# Nanobody design against a head-tail adaptor protein from Acidobacteriota

Target sequence: MSEAKRKEREAEAEETRTIAGRRFRRQGGGAWVDTAYQPAQATVNVRRGSEQFRALVADTPELRSIANAFSGEVIVVWQGRAYRIR

Starting nanobody, numbered sequentially along the chain: QVQLQESGGGLVQAGGSLRLSCAASGSNISDYNMGWYRQAPGKLRELVAAIFTDGNLDYADSVKGRFTISRDNAKNTVYLQMNSLKAEDTAVYYCNALPFRGPNAGRYWGQGTQVTVSS

Folding the sequences together gives this model.
Amino acid sequence: MSEAKRKEREAEAEETRTIAGRRFRRQGGGAWVDTAYQPAQATVNVRRGSEQFRALVADTPELRSIANAFSGEVIVVWQGRAYRIR
Amino acid sequence: QVQLQESGGGLVQAGGSLRLSCAASGSNISDYNMGWYRQAPGKLRELVAAIFTDGNLDYADSVKGRFTISRDNAKNTVYLQMNSLKAEDTAVYYCNALPFRGPNAGRYWGQGTQVTVSS
Repeated sequence: MSEAKRKEREAEAEETRTIAGRRFRRQGGGAWVDTAYQPAQATVNVRRGSEQFRALVADTPELRSIANAFSGEVIVVWQGRAYRIR
Repeated sequence: QVQLQESGGGLVQAGGSLRLSCAASGSNISDYNMGWYRQAPGKLRELVAAIFTDGNLDYADSVKGRFTISRDNAKNTVYLQMNSLKAEDTAVYYCNALPFRGPNAGRYWGQGTQVTVSS
């Protein structure tokens, strides 16, 4: 397998993005998941456009940038908590 | 562990300009999301501007077009250029640093610098 073909296959298998200093991997189904997320970790569900969401991002430019960078569900680990922004 | 020291604050007339500096020691600022926040008497602290480790920027709507955040990694310093200052910009301005990786224990804060805009 050529170097270019191997790199293409690896990119397809591990689609990742870095936003505001956090690294995300695309999950099956289109959600993006912070690479620091532990599967057993409980999530705080936060809907875009809600008062909870506005309060969460008001003082946290990183979370605002992350929420704006992804159109669908994103799980971000922030200060020891996992947020599911949908 | 990073330590932050703000400077450049002072009294300025409305319409004027100031440049704030945030000198960092103990760590390279390239490893941190850096930000400027401000707090006026009787108000909650609010974000002013942020510069992320990837170079992306974020500004509060109230300062967009007037303020510019930048950094100089060689001097380990972050700047806030404030133009067209208004009375509403009067506040203590704080620099902060948030680690890029690992558990997010919280932001590191400087002690603040007073900006007073006279009408």

All structures here are computed models of the complex, and every binding outcome is a prediction drawn from them, not a measurement.

## Round 1: G106I

The binder's G106, in CDR3, only grazes the target's Q79. With G106I, predicted affinity is higher, and this design becomes the reference. I106 makes no lasting contact with the target, so the contacts do not explain the gain; replacing a flexible glycine may restrain the loop.

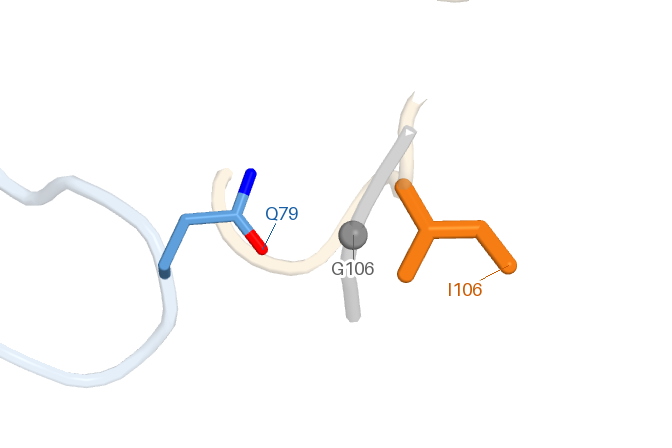
G106I near Q79, with the old side chain gray, the new one orange and target residues blue. The close-ups each come from a single predicted structure, whose polar contacts are dashed; only those that persist from model to model count as bonds in the text.

## Round 2: F52Y and F100Y

The binder's F52, in CDR2, lies against the target's A20, P61, E62 and S65, while F100, in CDR3, touches T18 and G21. Adding a hydroxyl to both rings is predicted to be damaging, and the reference stands. The variant cannot be placed reliably, and neither substitution can be singled out.

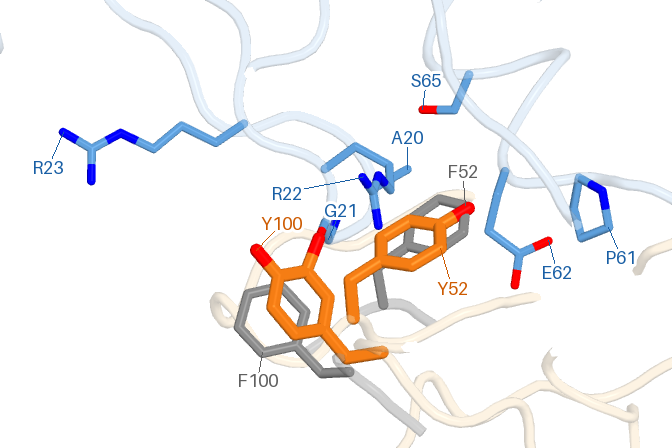
F52Y and F100Y beside target residues A20 to R23, P61, E62 and S65.

## Round 3: R107Y

R107, in the binder's CDR3, forms a salt bridge with E62 on a target helix. R107Y brings a large predicted loss and is dropped. No dependable pose emerges, plausibly because tyrosine lacks the positive charge that complements E62.

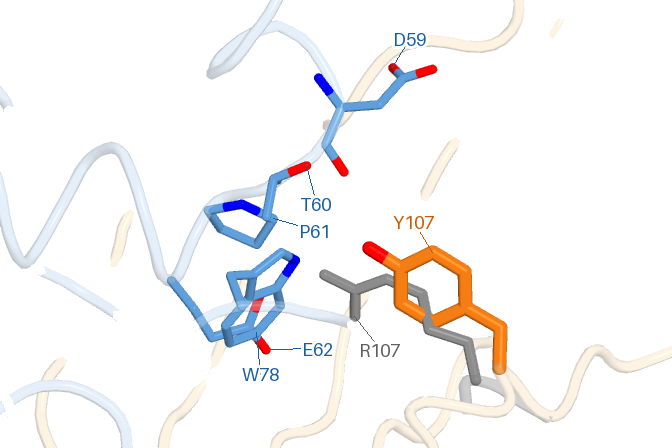
R107Y laid onto the earlier pose, near target residues D59 to E62 and W78.

## Round 4: F100S

F100S swaps the binder ring resting on the target's T18 and G21 for a small polar group. Predicted affinity is essentially unchanged, and the reference is kept. S100 only brushes G21, while the binder's framework residue R45 gains a salt bridge with the target's D59. The ring appears dispensable, although the new bridge may offset its loss.

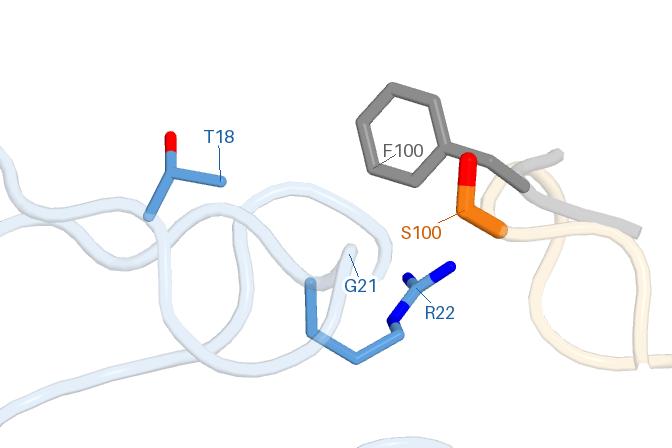
F100S with target residues T18, G21 and R22.

## Round 5: R107S

R107S puts a short, neutral side chain in place of the binder arginine paired with the target's E62. Predicted affinity is much lower, so R107 stays. The model finds no convincing pose. Since both a large and a small neutral residue fare badly, the missing charge is a likelier cause than size.

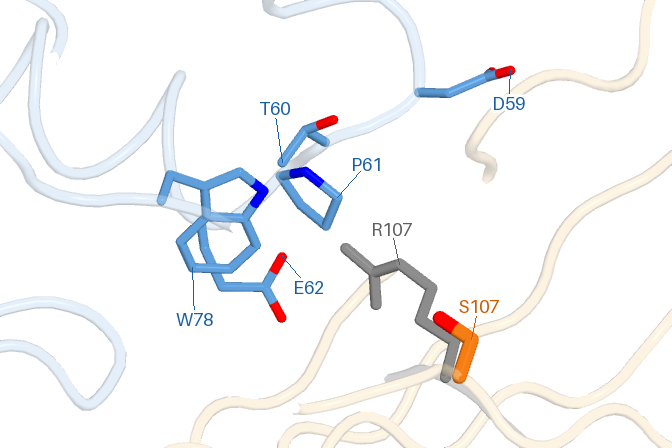
R107S superimposed on the earlier pose, near target residues D59 to E62 and W78.

## Round 6: F52Y and F100T

Tyrosine again replaces the binder's F52, which touches the target's A20, P61, E62 and S65, and threonine replaces F100, next to T18 and G21. The pair is predicted to be tolerated but does not displace the reference.

Y52 keeps all the old contacts except P61, and T100 retains G21. The binder's D54 gains a hydrogen bond to the target's A20 backbone, but binder-to-target contacts from N33 to E62, A50 to P61 and P103 to R22 disappear. These changes may roughly cancel.

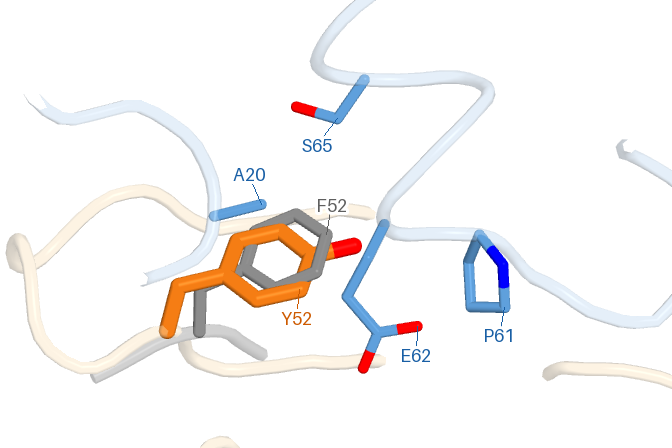
F52Y with target residues A20, P61, E62 and S65.

## Round 7: F52W

F52W enlarges the binder ring that sits between the target's loop residue A20 and helical P61, E62 and S65. The substitution is predicted to be highly damaging and is discarded. The pose becomes uncertain, suggesting that tryptophan is too bulky to sit well here.

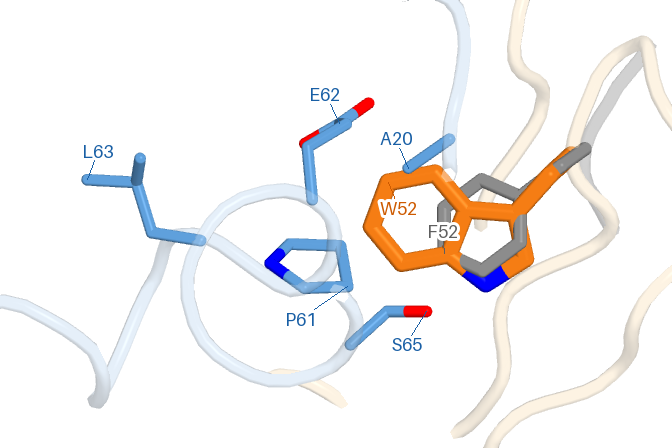
F52W laid onto the earlier pose, with target residues A20, P61, E62, L63 and S65.

## Round 8: F52Y

F52Y is now made alone, on the binder ring facing the target's A20, P61, E62 and S65. The result is a predicted loss, leaving the reference in place. No reliable complex is obtained. The hydroxyl may crowd the site, but its cost seems to depend on context, since it is tolerated alongside T100.

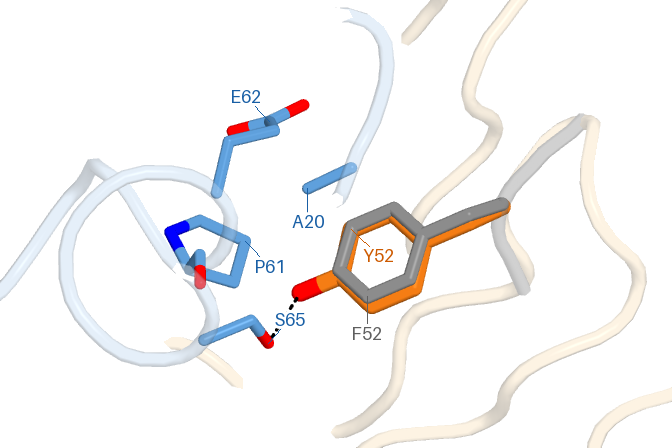
F52Y among target residues A20, P61, E62 and S65.

## Round 9: F52L and D58E

Both substitutions lie in the binder's CDR2, where F52 touches the target's A20, P61, E62 and S65, and D58 touches P61 and forms a salt bridge with R64. Predicted affinity is much higher, making this the new reference.

L52 keeps A20, P61 and E62, while the longer E58 lies along P61, R64 and S65. New binder-to-target hydrogen bonds join the L47 backbone to D59, D54 to the A20 backbone, and N56 to S65. A smaller hydrophobe and a longer acid may let CDR2 settle more snugly on the helix, though their contributions cannot be separated.

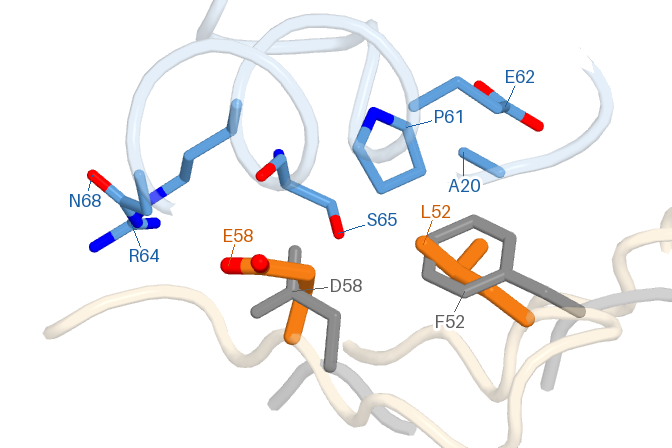
F52L and D58E with target residues A20, P61, E62, R64, S65 and N68.

## Round 10: R107E

R107E reverses the charge on the binder's side of the salt bridge with the target's E62. A large predicted loss follows, and the substitution is rejected. The variant has no well-defined pose; an acid here would be expected to repel E62 as well as forfeit the bridge.

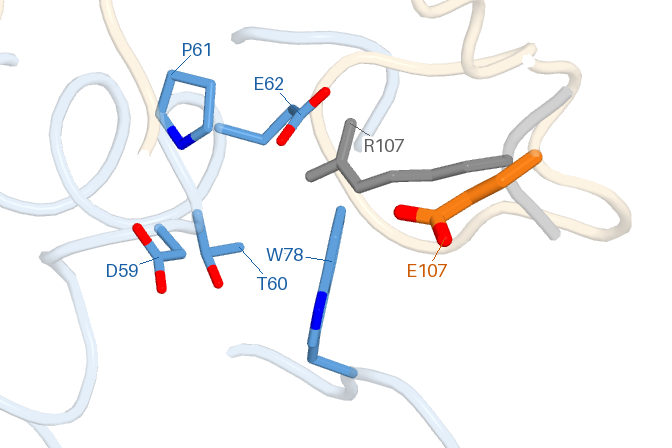
R107E placed on the earlier pose, near target residues D59 to E62 and W78.

## Round 11: P99I

The binder's P99, in CDR3, has no persistent contact with the target. P99I is predicted to be advantageous and joins the reference. I99 also stays clear of the target, but the loop's contacts shift: the binder's A105 now meets the target's W78, while P103 leaves V77 and Q79, and N104 loses its hydrogen bond to the G80 backbone. Removing proline's constraint may allow a more favorable loop shape.

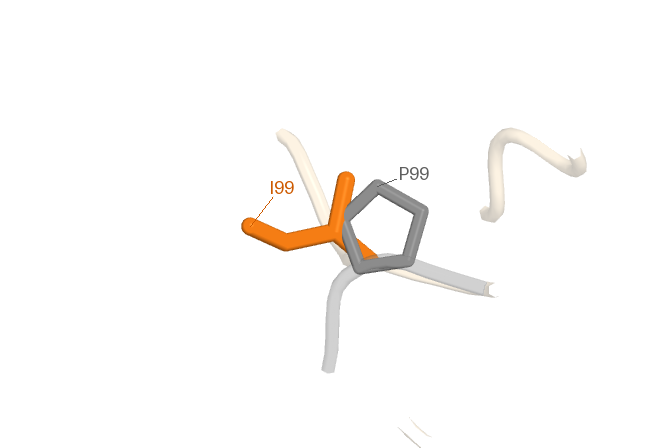
P99I, with no target residue close enough to be drawn.

## Round 12: N28I and L52F

The binder's N28, in CDR1, makes no regular target contact, whereas L52 rests on the target's P61 and E62. With both replaced, predicted affinity is lower, and the reference holds.

I28 remains out of contact. F52 adds A20 and S65, and the binder's P103 gains a backbone hydrogen bond with the target's G80. However, the hydrogen bonds from L47 to D59 and N56 to S65 vanish, as does E58's packing against R64. This reverses part of round 9 and points toward the ring, though N28I may contribute.

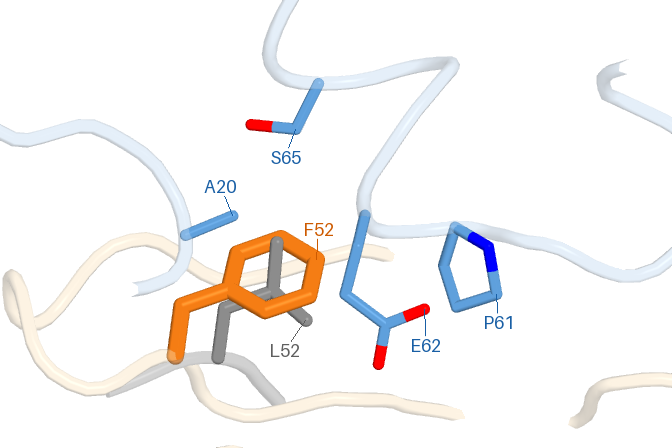
L52F with target residues A20, P61, E62 and S65.

## Round 13: L98V

L98, in the binder's CDR3, nestles against the target's E62 and strand residue W78. Shortening it to valine gives a predicted loss, so leucine is retained. V98 scarcely reaches E62. The binder's N33 gains a hydrogen bond to E62, but R107 loses its salt bridge and A105 its contact with W78. Leucine's reach probably helps hold CDR3 in position.

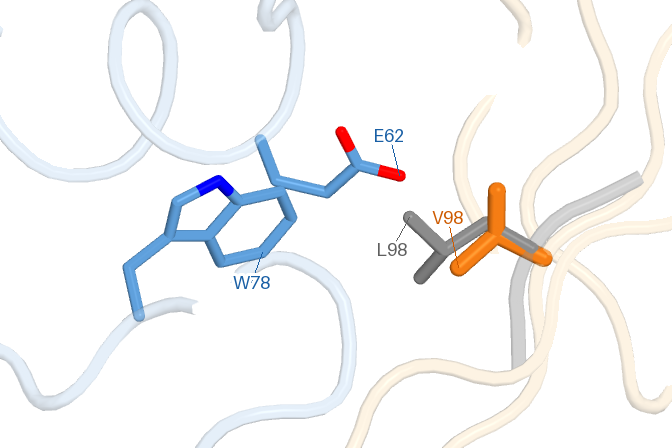
L98V with target residues E62 and W78.

## Round 14: E58Y and R107N

These substitutions neutralize two binder charges: E58, which touches the target's P61 and S65 and pairs with R64, and R107, which pairs with E62. Together they are predicted to be severely damaging, and neither is kept. No trustworthy pose results. Losing R107 could suffice, given earlier rounds, so the effect of E58Y remains unknown.

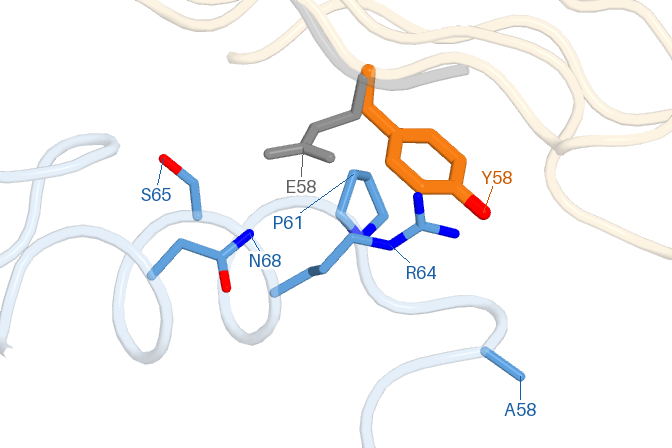
E58Y laid onto the earlier pose, with target residues A58, P61, R64, S65 and N68.

## Round 15: L52W

L52W places tryptophan where the binder's leucine meets the target's P61 and E62. Predicted affinity is far lower, and L52 remains.

W52 touches A20, P61, E62 and S65 and hydrogen-bonds to S65, while the binder's P103 and A105 gain contacts in the target's V77 to Q79 stretch. Yet framework residues Y37 and L47 both lose their hold on the target's D59. The bulky ring may shift the binder away from that anchor, at a cost the added contacts do not repay.

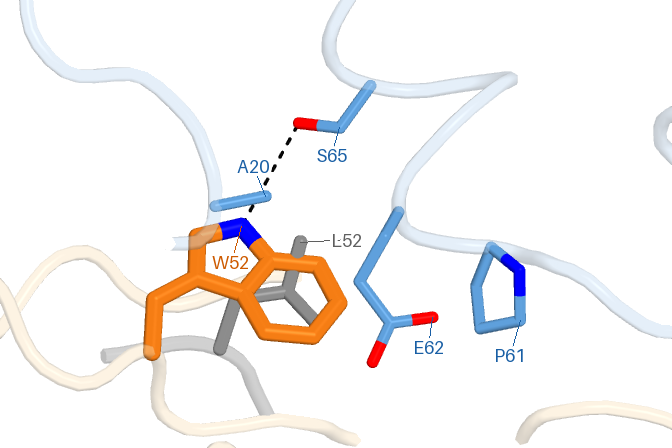
L52W with target residues A20, P61, E62 and S65.

## Round 16: N33D

The binder's N33, in CDR1, hydrogen-bonds to the target's A20 backbone and lies against E62. N33D produces a large predicted loss and is set aside. The complex cannot be modeled with confidence. Aspartate has almost the same shape, so the likely causes are the lost amide donor and a negative charge beside E62.

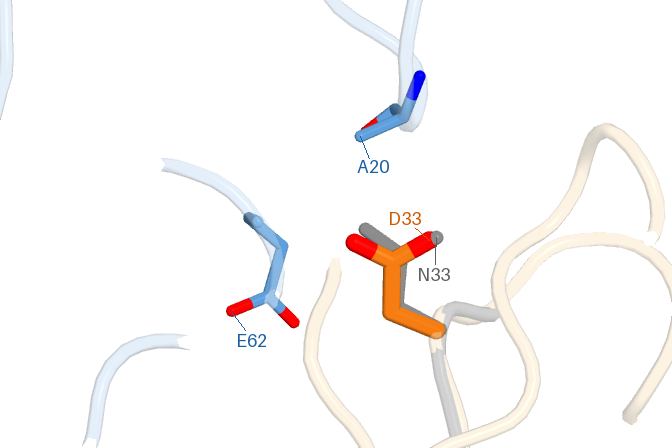
N33D superimposed on the earlier pose, with target residues A20 and E62.

## Round 17: N33Y and T53G

The binder's N33 touches the target's E62 and bonds to the A20 backbone, while T53, in CDR2, hydrogen-bonds to the G21 backbone. Replacing both is predicted to be very damaging, and the reference is unchanged. The binder's placement is unresolved. Two hydrogen bonds to the same target loop are probably disrupted, but the loss cannot be assigned to either.

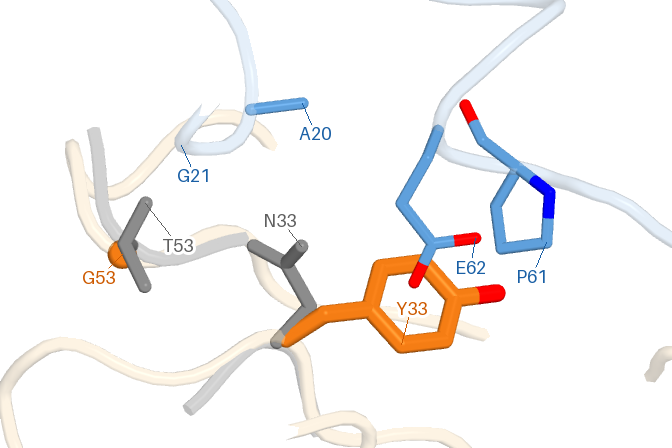
N33Y and T53G laid onto the earlier pose, with target residues A20, G21, P61 and E62.

## Round 18: L98F

L98F introduces a ring where the binder's leucine contacts the target's E62 and W78. Predicted affinity is markedly lower, so it is not adopted. F98 touches A20 instead. The binder also loses E58's salt bridge and Y59's backbone hydrogen bond, both to the target's R64, and L47's bond to D59. Taken with L98V, this suggests a space closely matched to leucine.

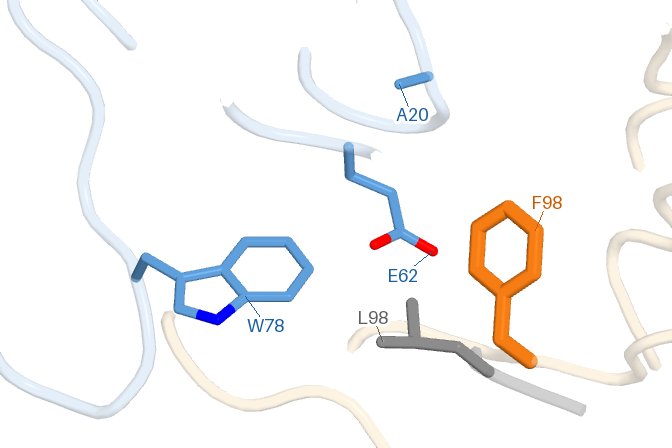
L98F with target residues A20, E62 and W78.

## Round 19: L98R and G102W

In the binder's CDR3, L98 sits against the target's E62 and W78, and the G102 backbone hydrogen-bonds to R22. The two substitutions yield a large predicted loss and are not carried forward.

The binder adopts a different pose, with R98 forming a salt bridge to the target's D59 and W102 lying against V44, V46, Q52, R81 and Y83. Either the new charge or the new bulk could disfavor the original arrangement.

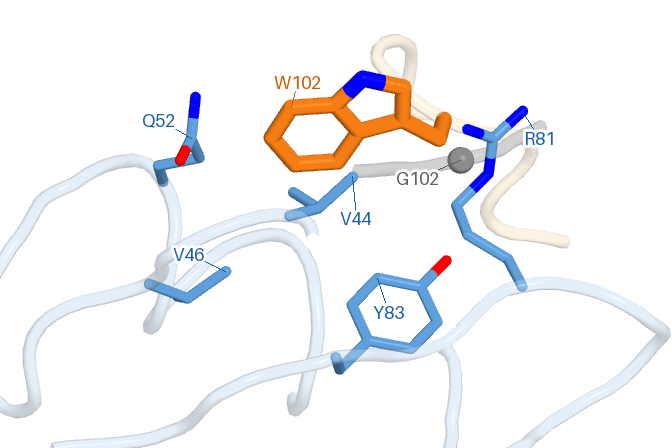
G102W with the old binder laid onto the new pose, beside target residues V44, V46, Q52, R81 and Y83.

## The final design and what the target favors

The best design is the reference from round 11, carrying F52L, D58E, P99I and G106I. Its predicted affinity is much higher than that of the start, and its modeled interface is moderately confident.

Final sequence: QVQLQESGGGLVQAGGSLRLSCAASGSNISDYNMGWYRQAPGKLRELVAAILTDGNLEYADSVKGRFTISRDNAKNTVYLQMNSLKAEDTAVYYCNALIFRGPNAIRYWGQGTQVTVSS

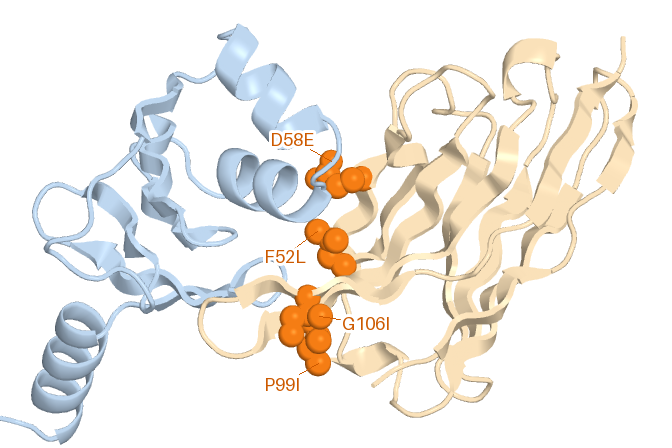
The final complex, with the target pale blue, the binder pale orange and side chains differing from the start as orange spheres.

The predictions favor a binder centered on the target's P61 to S65 helix. The clearest preference is arginine at binder position 107, opposite the target's E62. Leucine suits position 98, against E62 and W78, and a neutral amide suits position 33, between E62 and the A20 backbone. Leucine at 52 and glutamate at 58 are favored as a pair, covering P61 and complementing R64.

Around this core, the binder's Y37 and L47 hold the target's D59, while T53 and D54 hydrogen-bond to the A20 and G21 backbone. Isoleucine is favored at 99 and 106, apparently through loop shape, and position 100 tolerated serine in the background tested.

The predictions argue against removing the charge at 107, placing an acid at 33, shrinking or enlarging L98, or putting tryptophan at 52. Extra contacts from a larger side chain count for little when established ones are lost elsewhere.